# Side-chain swaps in an antibody Fv against chromate reductase

Target, chromate reductase from Pseudomonadota: MKILAISGSLREVSSNSLLLRILGNHTPENWSFSLYEDLGSLPIFNPDLEDELTPEAVQSFCHEVAQADAVIISCPEYVRAIPGGLKNSIDWLVSRDEIISKPIALVHASHRGDDMLASLRMVLATVSERFATDIFLRIPLNSMSLEQAESELAQQENIARMIEFLWRLEAFSQAGS

Starting Fv, numbered sequentially along each chain: VH: QVQLQESGPGLVKPSETLSLTCTVSGFSVANSDLHWVRQAPGKGLEWLGVITKDGTTFYNTPFTSRLTISVDTSKNQFSLKLSSVTAADTAVYYCARSIMGSLRHWGQGTLVTVSS VL: EIVLTQSPDFQSVTPKEKVTITCRASQSIETALHWYQQKPDQSPKLLIKHASILMSGIPSRFSGSGSGTDFTLTINSLEAEDAATYYCQQGFTLLLTFGQGTKLEIK

This is the structural model for those sequences.
Amino acid sequence: MKILAISGSLREVSSNSLLLRILGNHTPENWSFSLYEDLGSLPIFNPDLEDELTPEAVQSFCHEVAQADAVIISCPEYVRAIPGGLKNSIDWLVSRDEIISKPIALVHASHRGDDMLASLRMVLATVSERFATDIFLRIPLNSMSLEQAESELAQQENIARMIEFLWRLEAFSQAGS
Amino acid sequence: QVQLQESGPGLVKPSETLSLTCTVSGFSVANSDLHWVRQAPGKGLEWLGVITKDGTTFYNTPFTSRLTISVDTSKNQFSLKLSSVTAADTAVYYCARSIMGSLRHWGQGTLVTVSS
Amino acid sequence: EIVLTQSPDFQSVTPKEKVTITCRASQSIETALHWYQQKPDQSPKLLIKHASILMSGIPSRFSGSGSGTDFTLTINSLEAEDAATYYCQQGFTLLLTFGQGTKLEIK
């Protein structure tokens, strides 16, 4: 099974990126888990750009989505909303074959961000018929140093929650195939 | 070809420690979630615990104080130790490998009898 | 703890009949329900994963359905070799649990 994890943070040190990376460590050996952190390379969405006019960075991103069996997204809340880079990437995917039936689930690294999550759920349910509304993992890491966050994610109960999330996502992905 | 095989003493005295080893081939214990399951004679299946590929253990509640599951990657083996056994621990013991929460591969099982 | 209750505990069946075995979970487990067949003196064998996905090499007369709390294993036309004990198992949590088993015997 091939998982594409998308971090909606462009910051080098991000709780969301750490959660995605550690989650990837719990996937089986025969899975592929790729962390996409390059949203800053995508040009601003322009609906006039299609086919051979589509920028190479966008084509590469869409190809990553196309090759994935499921997508996991995690992002911070910026100004009560979805980070602009993440929303931009979703704009490039609108109405595309790569996303319309793609299994998508969310993880979240903060006890805050409910306005962003509500908006992001609405956006993802619009672009994919297979957005997994009931599959969600929240492990608050906000206000922690990197070392503290790694220690928190190594707790037995959080390891179980990460593994159980992956089991639910795999089951969801296979049920609709 | 994936194979699992249990080994260890078939007879254990009450109050002692039951110790079993599972030898595997066709996969690495370092990259697998590995379980022990037992079945008392004429009874159903009882899950004992798992060691996940990162080395974290999760045990069925009645066994948390008596059960130890461990891995020896150099021998491609994992093991069960159950302390302070009684006649109620008499069972066929299975080792198994899970894939995403289902038990895909099973050993043959080995009968362990707890008796004086 | 997630408790799985199977029904019936025992059934004596005639070849060619349709057999239905149920498994009820004490809470929603979505589709994380797996079915096993255990013949006498043998290890359990995974038949169906995720409620409805038939494992490779398992005869098509076996099927599974359900989600949430209510699950069914069906054998559409029973064969003599299907005499066995059947178990459901939840994989929703890392603390796995099994149903108590359903024994099928040939009449």

All structures and binding outcomes here are computer predictions, not measurements.

## 1. VH T52E and VL F92E

Together, VH T52E and VL F92E were predicted to be strongly deleterious, so the starting Fv remained the reference, the design to beat. VH Thr52 in CDR-H2 had rested against target Ile163, and VL Phe92 in CDR-L3 against target Arg168. The mutant could not be placed reliably, leaving its contacts unknown. Burying a carboxylate beside isoleucine may have been costly, but neither swap was tested alone.

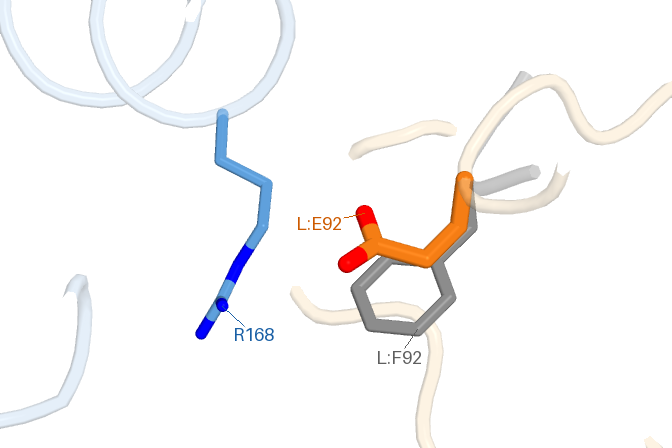
VL F92E is overlaid on the reference pose near target Arg168, with the old side chain gray, the new one orange and the target blue. In every panel, a dashed line is a polar contact in that particular model; the description keeps to bonds found in a majority of the models.

## 2. VL E30R and VL K49R

The mutant carrying VL E30R and VL K49R was predicted to be highly deleterious. In CDR-L1, VL Glu30 had formed a salt bridge with target Arg168, whereas VL Arg30 paired with target Asp134. In the framework, VL Arg49 turned a faint contact with target Gln174 into a hydrogen bond, and the VL Phe92 backbone gained one to target Arg168. The new bonds may have been worth less than the original salt bridge.

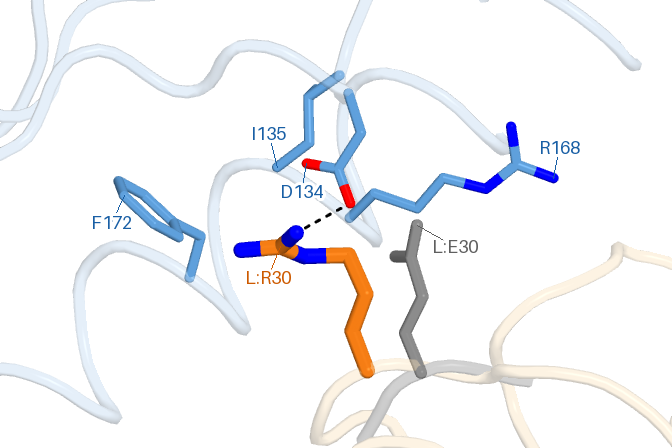
VL E30R is shown with target Asp134, Ile135, Arg168 and Phe172.

## 3. VH S32N and VL G91A

Combining VH S32N with VL G91A was predicted to be beneficial, and both swaps entered the reference. In CDR-L3, VL Gly91 had only grazed target Trp167, while alanine settled against it. VH position 32, in CDR-H1, made no lasting target contact as serine or asparagine. A methyl group filling space beside the indole ring was a plausible explanation, although the two contributions were not separated.

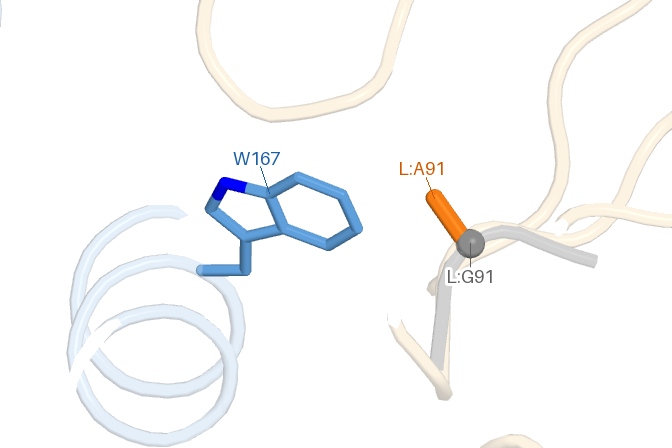
VL G91A is shown beside target Trp167.

## 4. VH I99L

VH I99L was predicted to be neutral and was not kept. Neither isoleucine nor leucine at this CDR-H3 position touched the target consistently, so exchanging one hydrophobic isomer for the other probably changed little at the interface.

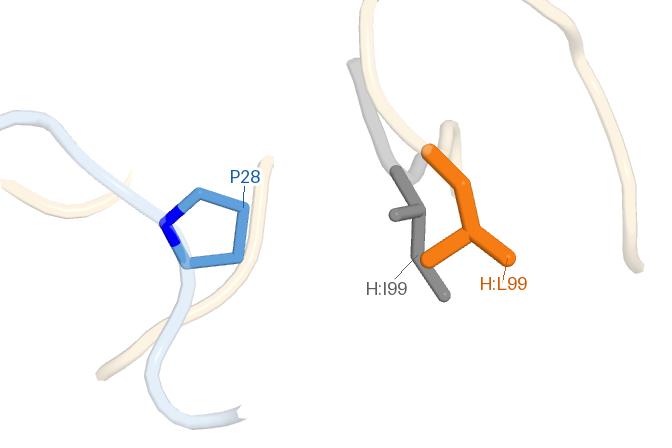
VH I99L is shown with target Pro28.

## 5. VH F58Q and VL L94R

For VH F58Q with VL L94R, the prediction was strongly deleterious. VH Phe58 in CDR-H2 had covered target Gln156, Ile159 and Ala160. VL Leu94 in CDR-L3 had nestled among target Ala160, Ile163, Glu164 and Trp167, its backbone hydrogen-bonded to that glutamate. No dependable binding geometry emerged for the mutant. Both swaps put polar groups where hydrophobic ones had met a largely nonpolar helical surface, a likely mismatch.

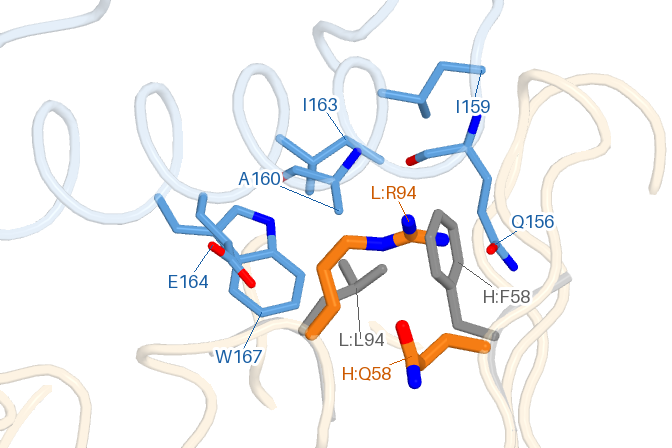
VL L94R and VH F58Q are overlaid on the reference pose with target Gln156, Ile159, Ala160, Ile163, Glu164 and Trp167.

## 6. VL T31A and VL A91W

VL T31A plus VL A91W was predicted to be severely deleterious. The CDR-L1 swap removed a marginal contact with target Ala171. VL Trp91 reached target Arg168 and Ala171 as well as Trp167, but VH Asp54 lost its contact with target His26. The bulky ring may have shifted the whole Fv, gaining local contact at the expense of the overall fit.

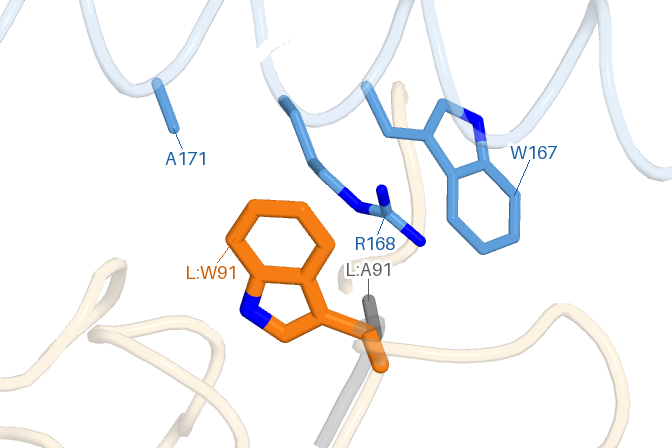
VL A91W is shown with target Trp167, Arg168 and Ala171.

## 7. VL L94N

The single swap VL L94N was predicted to be deleterious. Asparagine kept the backbone hydrogen bond to target Glu164 and still lay against Trp167, but gave up leucine's packing with target Ala160, Ile163 and Glu164. VH Thr52 also parted from target Ile163. Because the backbone bond survived, the cost probably came from losing the hydrophobic side chain.

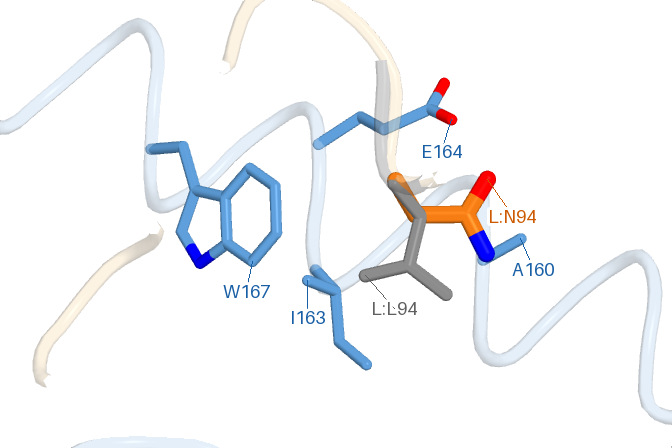
VL L94N is shown with target Ala160, Ile163, Glu164 and Trp167.

## 8. VH M100I and VL L94R

Pairing VH M100I with VL L94R was predicted to be strongly deleterious. VH Met100 in CDR-H3 had lain among target Pro28, Trp31, Leu166, Trp167 and Glu170, and the mutant's placement was too uncertain to assign new contacts. Branched isoleucine might fit there less well than flexible methionine. However, VL L94R also appeared in mutant 5, which fared similarly, so arginine alone could have been responsible.

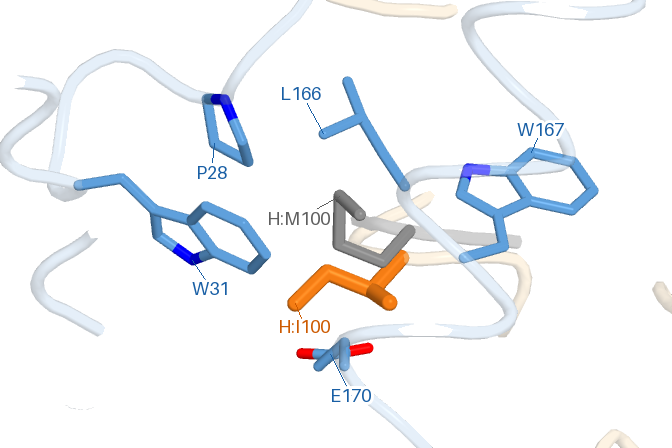
VH M100I is overlaid on the reference pose with target Pro28, Trp31, Leu166, Trp167 and Glu170.

## 9. VH T57Q and VL I53L

A neutral effect was predicted for VH T57Q with VL I53L, and neither was carried forward. VH position 57 in CDR-H2 kept its hydrogen bond to target Gln156, presumably because the bond used the backbone. In CDR-L2, leucine leaned on target Gln174 as the similarly sized isoleucine had.

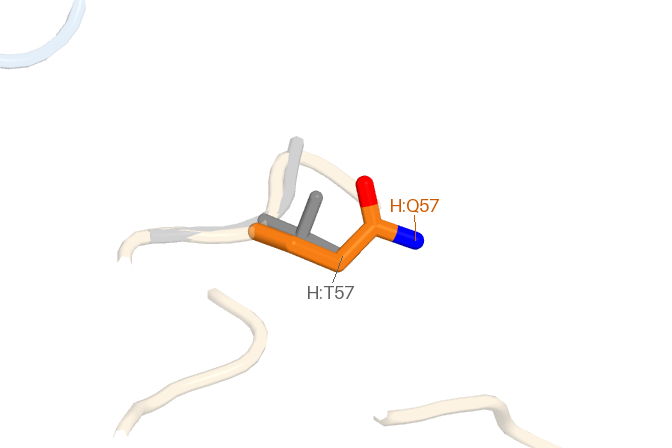
VH T57Q is shown with no target residue near enough to draw.

## 10. VL L96N

On its own, VL L96N was predicted to be highly deleterious. Leucine at this CDR-L3 position had pressed against target Trp167, which asparagine only brushed. VH Phe58 also lost contact with target Ile159. So large a penalty from one swap suggested that nonpolar cover for this tryptophan was central to the interface.

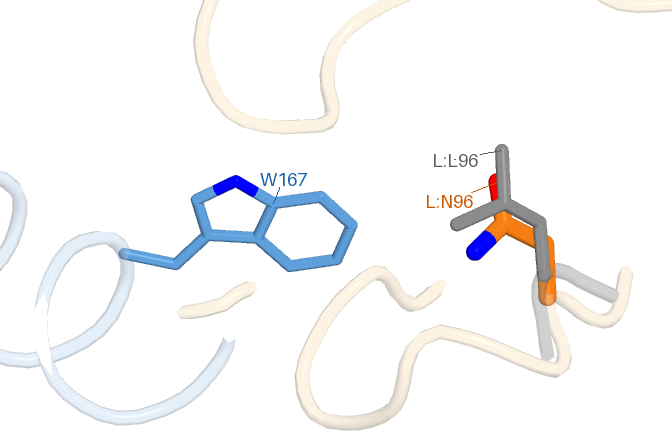
VL L96N is shown beside target Trp167.

## 11. VH F58L and VL E30D

VH F58L and VL E30D were jointly predicted to be strongly deleterious. VH Leu58 held none of phenylalanine's contacts steadily, and VH Thr56 came away from target Ile159. VL Asp30, one methylene shorter than glutamate, lost the salt bridge to target Arg168 and sat near the like-charged target Asp134. A new backbone hydrogen bond from VL Phe92 to target Arg168 apparently did not compensate. Keeping each residue's chemical class had not kept its contacts.

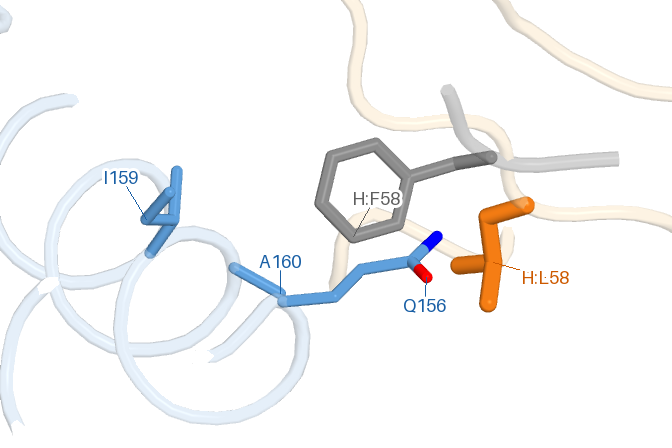
VH F58L is shown with target Gln156, Ile159 and Ala160.

## 12. VH N31Y and VH K53Q

The mutant with VH N31Y and VH K53Q was predicted to be deleterious. In CDR-H1, tyrosine touched target Glu29 as asparagine had. In CDR-H2, glutamine preserved the hydrogen bonds to the backbone of target Asn25 and Thr27 but lost lysine's packing against His26. That loss may have outweighed new packing between VL His50 and target Glu170, though the tyrosine could also have contributed.

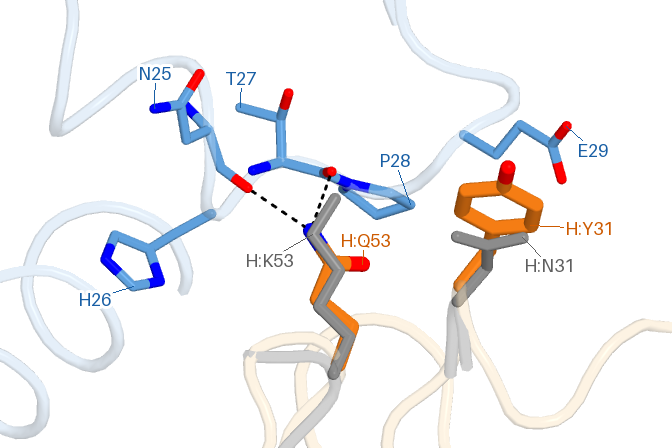
VH K53Q and VH N31Y are shown with target Asn25, His26, Thr27, Pro28 and Glu29.

## 13. VL A32V

VL A32V was predicted to be beneficial and joined VH S32N and VL G91A in the reference. Alanine at this CDR-L1 position had made no persistent target contact, whereas valine reached target Arg168 and Ala171. VL His50 also gained packing against target Glu170. The slightly larger nonpolar side chain probably filled a gap beside the helix without crowding its neighbors.

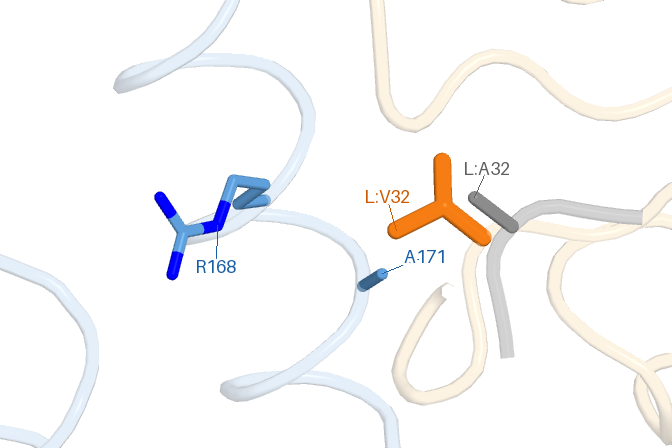
VL A32V is shown with target Arg168 and Ala171.

## 14. VL K49L and VL H50V

Against the updated reference, VL K49L with VL H50V was predicted to be deleterious. VL His50 in CDR-L2 had hydrogen-bonded to target Glu170 and Gln174 while resting on Glu170 and Ala171. Valine, whose side chain cannot form hydrogen bonds, retained only the Ala171 contact. VL position 49 merely skimmed the target before and after, making the lost histidine bonds the likelier cause.

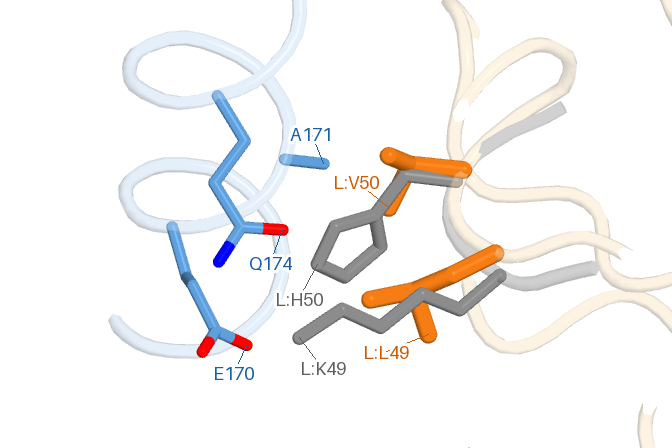
VL H50V and VL K49L are shown with target Glu170, Ala171 and Gln174.

## 15. VL T93P

A deleterious effect was predicted for VL T93P. Threonine had made only glancing contact with target Glu164 and Trp167, and proline kept just the former. Its CDR-L3 neighbors changed more: VL Leu94 lost its packing with target Ile163, and VL Leu96 with target Trp167. Proline restricts the backbone and may have reshaped the loop that presented both leucines.

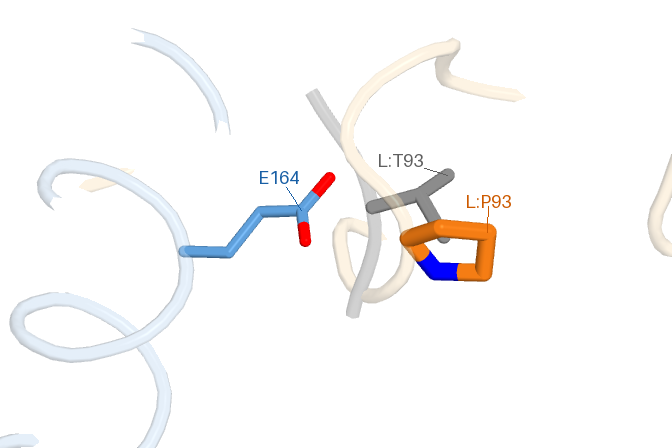
VL T93P is shown beside target Glu164.

## 16. VH F58N

VH F58N was predicted to be deleterious, leaving the reference unchanged. Asparagine found no stable contact where the ring had covered target Gln156, Ile159 and Ala160. Elsewhere, VH Lys53 lost its bond to target Thr27, VH Thr56 left target Ile159, and VL His50 shifted its packing from target Glu170 to Gln174. A new hydrogen bond from VH Asp54 to target His26 and a contact between VL Thr31 and target Ala175 seemed unable to make up for the ring.

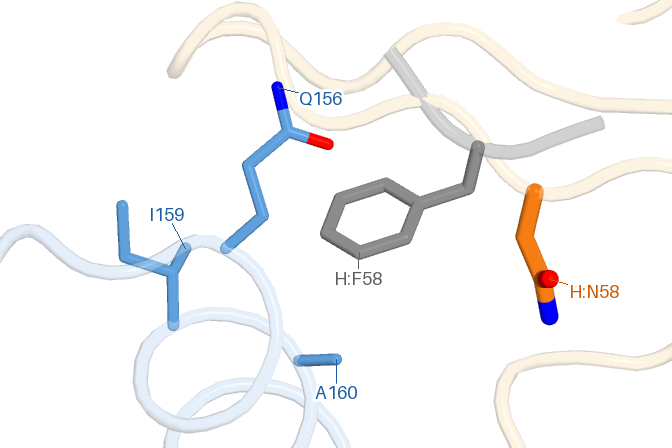
VH F58N is shown with target Gln156, Ile159 and Ala160.

## The resulting Fv and the target's preferences

The best design was mutant 13, carrying VH S32N, VL A32V and VL G91A. Relative to the start, these swaps together were predicted to be strongly beneficial, and the interface was modelled with confidence.

Final Fv: VH: QVQLQESGPGLVKPSETLSLTCTVSGFSVANNDLHWVRQAPGKGLEWLGVITKDGTTFYNTPFTSRLTISVDTSKNQFSLKLSSVTAADTAVYYCARSIMGSLRHWGQGTLVTVSS VL: EIVLTQSPDFQSVTPKEKVTITCRASQSIETVLHWYQQKPDQSPKLLIKHASILMSGIPSRFSGSGSGTDFTLTINSLEAEDAATYYCQQAFTLLLTFGQGTKLEIK

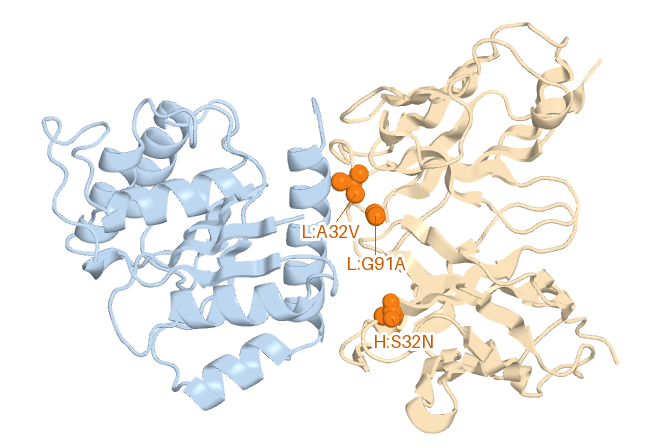
The final complex is shown with the target pale blue, the Fv pale orange, and the side chains of VH S32N, VL A32V and VL G91A as orange spheres.

Above all, the predictions favored nonpolar cover for the target helix around Ile163 and Trp167, supplied by VL Leu94, VL Leu96 and VH Met100, although the methionine was never swapped alone. Over target Ile159 and Ala160, they preferred the aromatic ring of VH Phe58. Gains came with small additions of nonpolar bulk: valine at VL 32 and, probably, alanine at VL 91.

Around this core, the favored designs kept polar side chains of suitable reach: VL Glu30 for target Arg168, VL His50 for target Glu170 and Gln174, and VH Lys53 for target Asn25 through Thr27. The predictions disfavored polar replacements at VH 58, VL 94 and VL 96, and proline at VL 93. With less certainty, since the swaps came in pairs, they also argued against tryptophan at VL 91, glutamates at VH 52 and VL 92, and shortening VL Glu30 or reversing its charge.